Interviewer: The target is the bacterial RNA polymerase sigma factor RpoS: MKQSIVKWLFELNAKQREVLARRFGLLGYEAATLEDVGREIGLTRERVRQIQVEGLRRLREILQTQGLNIEALFREEVSICQKGQSQARLAFFLLVHGTC

The starting design is a 77-residue minibinder: PSEEAKKSVRELIAESYKKLEDFNLSDDILTEILEDGFAIYVLLILPNPVSEEEFEELRKEARKAIDKLIEERRANQ

Computed backbone of the complex, before any changes:
């Protein structure tokens, strides 16, 4: 059974989870800009960006506490993205092919 | 952050931009994808965590690199 990074979003607080899901098109959301997410949830663009950073840092901590190989998990998500061009999937594409 | 780290960020952005050129993305979408990829790489993929202050300084470097590439794209028409 694959360990999807989406599963671990539920370990984040509600604000972090919603921001990441909306920004990257996860949990049924369509990927949205920082400004659009801010409009939807009543926060400034900069505050949404800060929450995204906090969420990613927390997600790293959770994955490391679980002993998960973070690179392997993202490699699996990028393989899915090679078949699509959504904003979130293109960001994962960059992770595998951009600097490695 | 070190000058070596800043250089690595500029190289990350340049390589990522080249991979996205063929998708004919708008400037706004391209900027956001590049920033998203930068944040995911620095915060989740790199083996050593960066401080909040170091991340924000590297983000400024990434944004400058992105803006430069987009400006050059516009000028080349």
């Amino acid at each position: 059974m694959k360990q999807s990074i989406v599963k671990w979003l539920f370990e984040l607080n509600a604000k972090q989870r919603e921001v990441l899901a909306r920004r990257f098109g996860l949990l049924g959301y369509e990927a949205a800009t920082l400004e659009d997410v801010g409009r939807e949830i009543g926060l400034t663009r900069e505050r949404v960006r800060q929450i995204q950073v906090e969420g990613l840092r927390r997600l790293r901590e959770i994955l490391q506490t679980q002993g998960l190989n973070i690179e392997a998990l993202f490699r699996e998500e990028v393989s899915i993205c090679q078949k699509g061009q959504s904003q979130a999937r293109l960001a994962f594409f960059l992770l595998v092919h951009g600097t490695c | 952050p070190s000058e070596e780290a800043k250089k690595s960020v500029r190289e990350l952005i340049a390589e990522s931009y080249k991979k996205l050129e063929d998708f004919n993305l708008s400037d706004d979408i391209l900027t956001e994808i590049l920033e998203d990829g930068f944040a995911i790489y620095v915060l989740l993929i790199l083996p050593n965590p960066v401080s909040e202050e170091e991340f924000e300084e590297l983000r400024k470097e990434a944004r400058k690199a992105i803006d430069k590439l987009i400006e050059e794209r516009r000028a080349n028409q």

How does it sit?

Designer: Structures and binding effects here are all computational predictions, with no experimental measurements behind them. The binder's second helix makes most of the contact. Its Glu32 and Asp36 form salt bridges with target Arg23, while its Ile40, Leu43 and Leu44 cover a hydrophobic patch including target Phe24, Leu56 and Phe74. The following loop hydrogen-bonds through its backbone to target Arg57 and Arg60.

Interviewer: What do F23S and L43N do to the binder?

Designer: Together they are predicted to improve binding, and both carry forward. In the binder's first loop, Ser23 gives up phenylalanine's contact with target Leu90. On its second helix, Asn43 trades leucine's contacts with target Val53 and Leu56 for a hydrogen bond to Arg57. A polar group plausibly suits that arginine, but neither mutation is isolated.

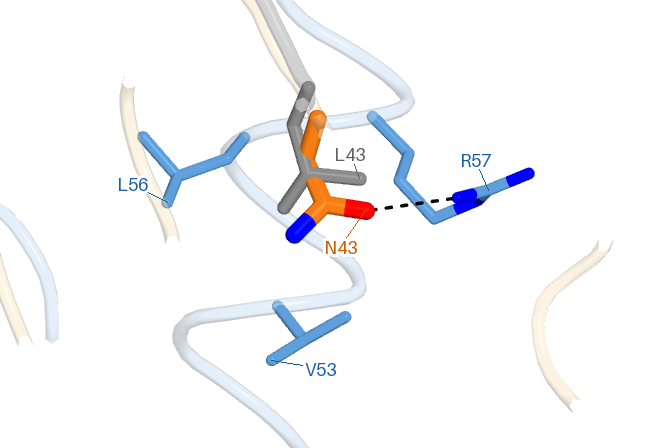
L43N beside target Val53, Leu56 and Arg57, with the old side chain gray, the new one orange and target residues blue. Dashes in these pictures mark polar contacts in a single prediction; some don't hold up in repeat predictions, and the text doesn't count them.

Interviewer: What about N43W?

Designer: It ranks far worse than the best design so far. Asparagine hydrogen-bonds to target Arg57, whereas the tryptophan variant has no reliable placement. The large ring may not fit.

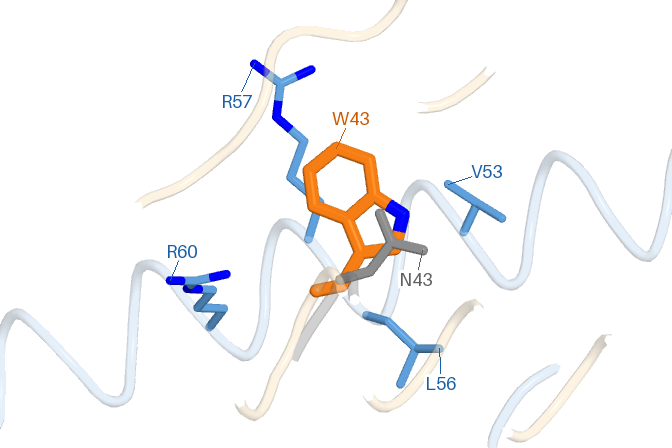
N43W with target Val53, Leu56, Arg57 and Arg60.

Interviewer: And N43E?

Designer: The predicted effect is strongly negative. Glutamate forms a salt bridge with target Arg57, but the binder shifts and its Asp36 leaves target Phe24. Complementary charge apparently isn't enough, and this position may prefer a compact, neutral side chain.

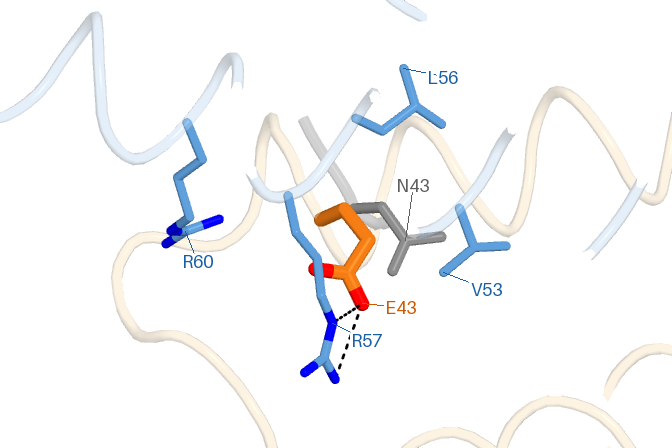
N43E with target Val53, Leu56, Arg57 and Arg60.

Interviewer: How does I40A fare?

Designer: It is predicted to impair binding. Binder Ile40 nestles against target Phe24, Leu56 and Ala91, while alanine touches only Phe93. A methyl group probably leaves this hydrophobic patch underfilled.

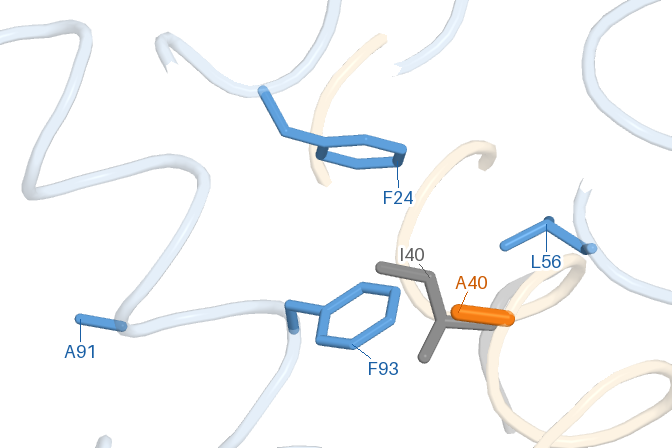
I40A with target Phe24, Leu56, Ala91 and Phe93.

Interviewer: Suppose D36F, N43W and P49D come together?

Designer: That variant is a much poorer predicted binder, and it docks differently. Binder Phe36 lies among hydrophobic residues, without aspartate's bonds to target Arg23 and Gln52. Trp43 meets target Leu56 instead of Arg57, and loop residue Asp49 lacks proline's contact with target Arg60. Since N43W does badly alone, the others' share is unclear.

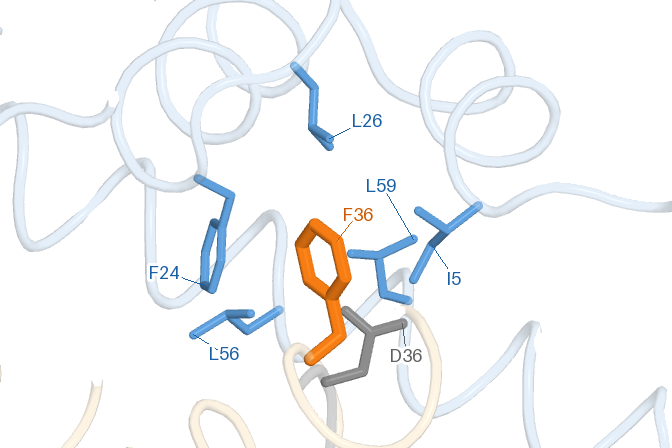
D36F with target Ile5, Phe24, Leu26, Leu56 and Leu59, the old binder laid onto the new pose.

Interviewer: What happens with L12I and Y41A?

Designer: The pair ranks worse. On the binder's first helix, either residue at 12 merely grazes the target around His97. On its second, Tyr41 hydrogen-bonds to the backbone of target Gly98, whereas alanine just touches Leu95. Losing that bond may matter, though the mutations aren't separated.

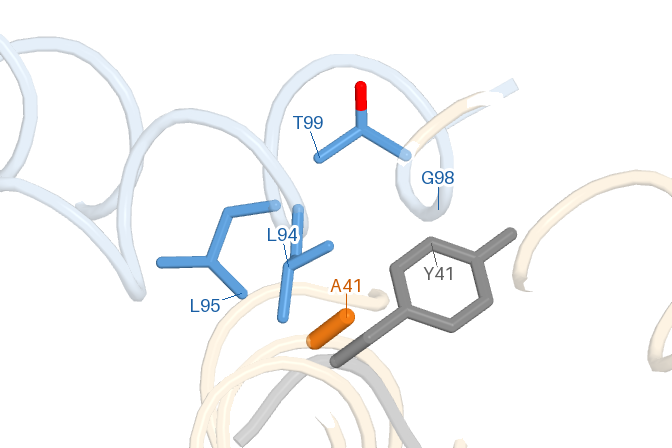
Y41A with target Leu94, Leu95, Gly98 and Thr99.

Interviewer: And F38Y, L44V and P47L?

Designer: They are predicted to be very damaging, leaving no dependable docking. Beforehand, binder Phe38 and Pro47 only brush the target, while Leu44 sits among target Leu59, Arg60, Ile70 and Phe74. Shorter valine might not reach into that site, but any of the mutations could contribute.

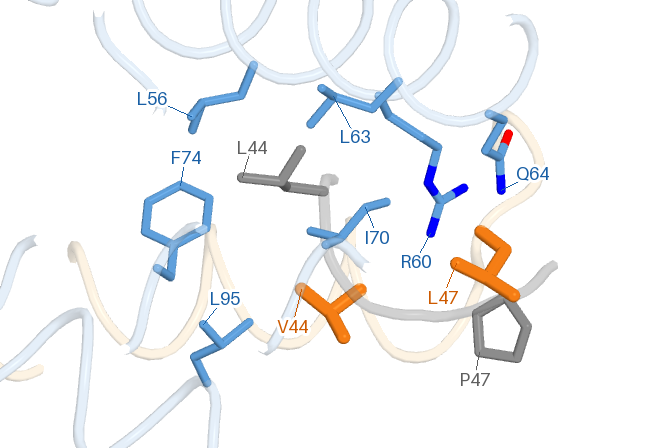
L44V and P47L with target Leu56, Arg60, Leu63, Gln64, Ile70, Phe74 and Leu95, the variant laid onto the earlier design's pose.

Interviewer: What comes of L20F with E35Y?

Designer: This variant ranks far worse. Binder residue 20, on the first helix, moves from target Leu90 to Leu94. On the second, Tyr35 hydrogen-bonds to target Arg49, where glutamate only skims Arg45. However, the binder shifts and its Glu32 loses a salt bridge with Arg45, so the added bulk may disturb existing contacts.

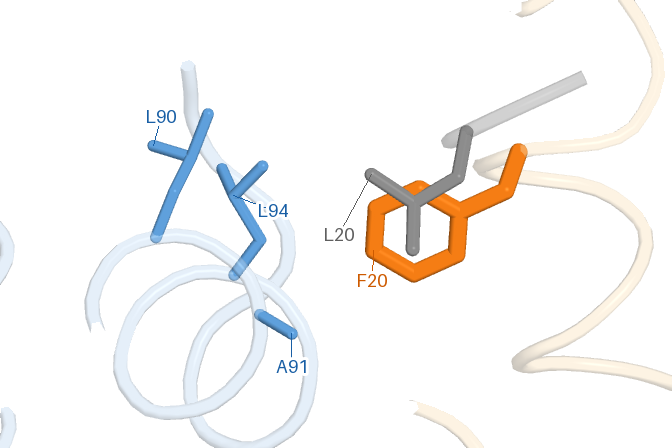
L20F with target Leu90, Ala91 and Leu94.

Interviewer: How about I33W, D36S and L44E?

Designer: They are predicted to impair binding greatly, with a different docking arrangement. Binder Trp33 reaches target Phe74 and Val78, leaving Ser86, and Ser36 lacks aspartate's salt bridge to target Arg23. Glu44 pairs with that arginine instead, abandoning leucine's hydrophobic site. Charge probably suits that site poorly, though this variant cannot establish it.

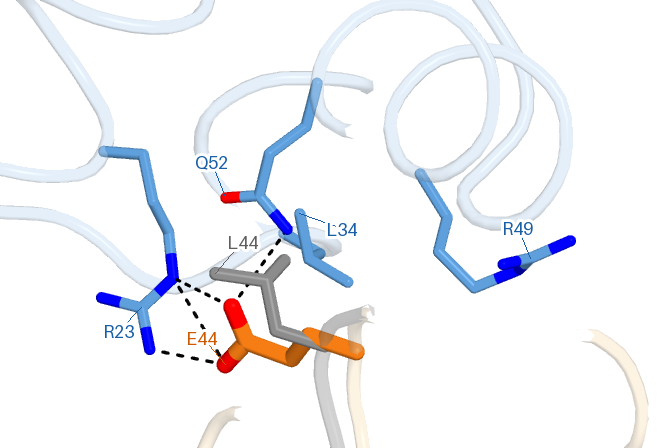
L44E with target Arg23, Leu34, Arg49 and Gln52, the old binder laid onto the new pose.

Interviewer: What does A39Y do?

Designer: Its predicted effect is negative. Alanine, midway along the binder's second helix, hardly reaches target Leu56, while tyrosine leans against Arg49 and Val53. The binder shifts, and its Asp36 loses a hydrogen bond to target Gln52. The ring seems to gain contact at its neighbors' expense.

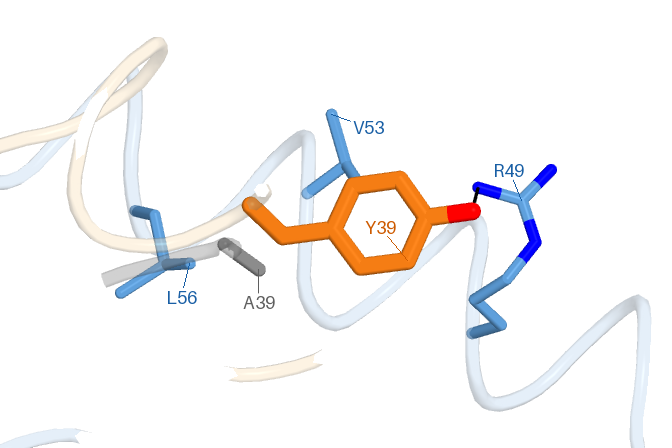
A39Y with target Arg49, Val53 and Leu56.

Interviewer: And A39D?

Designer: It is predicted to be advantageous and joins the best design so far. Unlike alanine, aspartate forms a salt bridge with target Arg49 and a hydrogen bond with Gln52. The binder shifts, giving up some contacts, but its Glu35 now pairs with target Arg45 and Arg49. A short acid appears well matched to this positive patch.

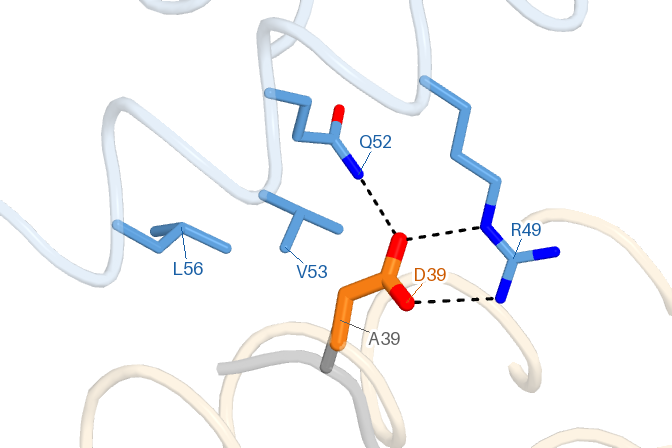
A39D with target Arg49, Gln52, Val53 and Leu56.

Interviewer: What if D39E follows?

Designer: That ranks worse than keeping aspartate. Glutamate retains the bonds to target Arg49 and Gln52, but binder Glu35 loses its salt bridges. The extra methylene probably upsets the spacing that lets the neighboring acids share Arg49.

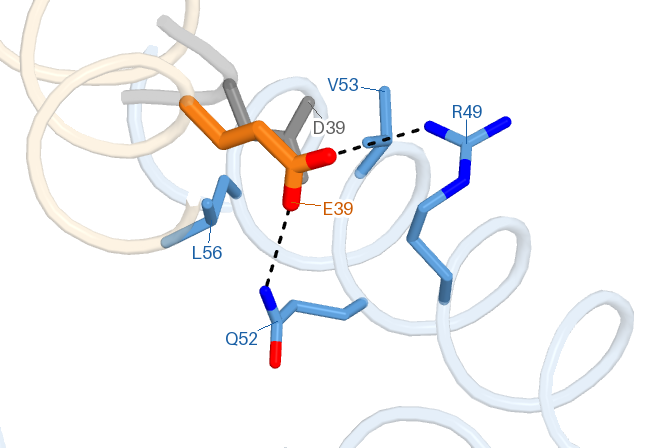
D39E with target Arg49, Gln52, Val53 and Leu56.

Interviewer: What about E32Q and L46I?

Designer: They are predicted to be tolerated, ranking about the same, and aren't kept. Binder Gln32 loses the salt bridges to target Arg23 and Arg45, but retains a hydrogen bond to the Leu34 backbone and adds one to the target's own Glu35, perhaps compensating. Binder residue 46 still bonds to target Arg60 through its backbone, which either side chain allows.

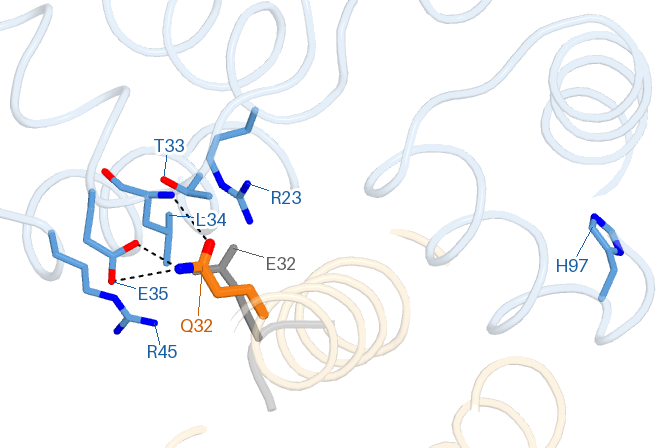
E32Q with target Arg23, Thr33, Leu34, Glu35, Arg45 and His97.

Interviewer: How do G37A and I45L fare?

Designer: They make a poorer predicted binder. On the binder's second helix, Gly37 has no lasting contact and Ile45 only brushes target Ile70 and Phe92. Both replacements touch target Leu95, but binder Glu32 loses its hold on target Thr33 and the Leu34 backbone, and binder Ile40 leaves Leu56. The new contacts may draw the helix away from more useful ones.

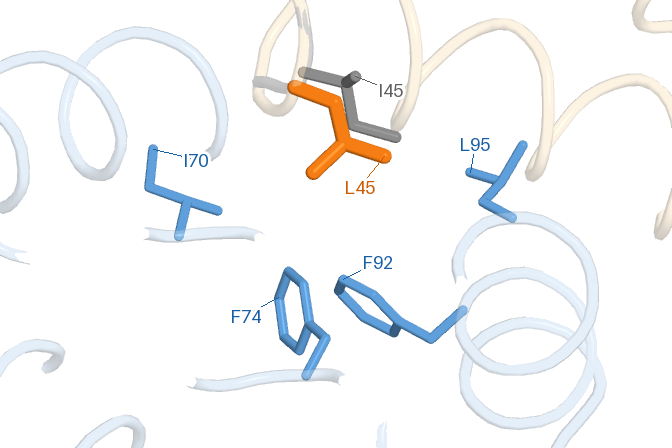
I45L with target Ile70, Phe74, Phe92 and Leu95.

Interviewer: And S16E, K19Q and I33H?

Designer: This variant ranks better, and all its mutations carry forward. Binder Ser16 and Ile33 have no persistent contacts beforehand. Now Glu16 hydrogen-bonds to target Ser86 and the backbone of Gln87 and Ala88, while His33 rests against target Arg89. Gln19 stays beside target Gln87, as lysine does, and adds a backbone-to-backbone bond with Gly84. Binder Asp22 also gains a salt bridge with target Lys83. The first helix seems to secure this polar loop, though no single mutation can take the credit.

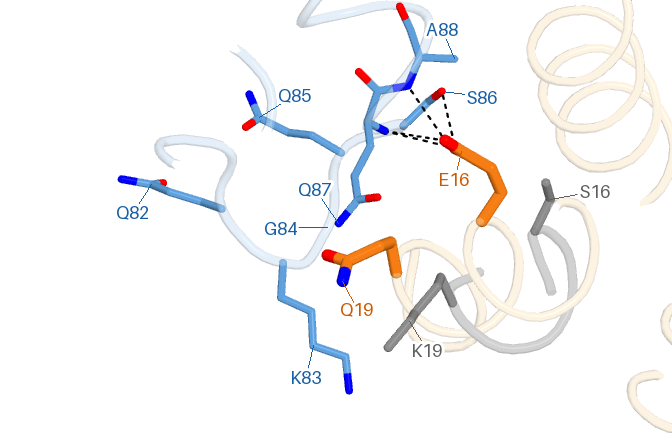
K19Q and S16E with target Gln82, Lys83, Gly84, Gln85, Ser86, Gln87 and Ala88.

Interviewer: What does R59K do?

Designer: Predicted binding is essentially unchanged, so arginine stays. On the binder's third helix, Arg59 pairs with target Glu46 but also lies near the positive Arg49. Lysine loses the salt bridge and scarcely reaches Arg49, so the lost attraction and reduced repulsion may cancel.

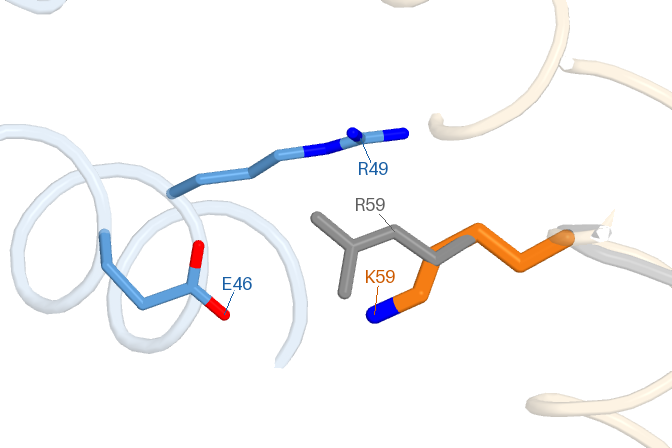
R59K with target Glu46 and Arg49.

Interviewer: Which design comes out best overall?

Designer: The one with S16E, K19Q, F23S, I33H, A39D and L43N. It ranks far better than the start, and its interface is predicted with confidence: PSEEAKKSVRELIAEEYKQLEDSNLSDDILTEHLEDGFDIYVNLILPNPVSEEEFEELRKEARKAIDKLIEERRANQ

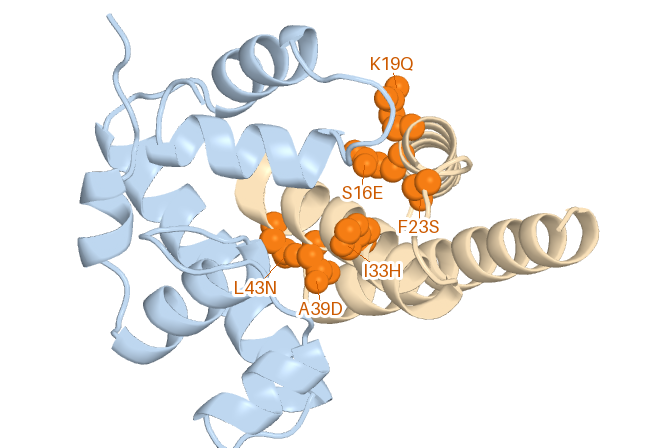
The final complex, with the target pale blue, the binder pale orange and side chains that differ from the start as orange spheres.

Interviewer: What does this target want from a binder?

Designer: The predictions favor a helix with an acidic stretch beside a hydrophobic one. Binder Glu32, Glu35, Asp36 and Asp39 meet target Arg23, Arg45, Arg49 and Arg89. Position 39 does best with the short aspartate, while the charge at 32 appears dispensable. Binder Ile40 and probably Leu44 need enough hydrophobic bulk to cover the patch around target Phe24, Leu56 and Phe92. Compact, neutral Asn43 suits target Arg57, with nearby backbone groups holding Arg60. Polar residues at binder positions 16, 19 and 33 are favored as a group, along target Gly84 to Arg89.

The predictions argue against large rings at binder positions 39 and 43, glutamate at either, and shrinking Ile40. A new contact, even a salt bridge, can be a poor trade when it displaces those already in place.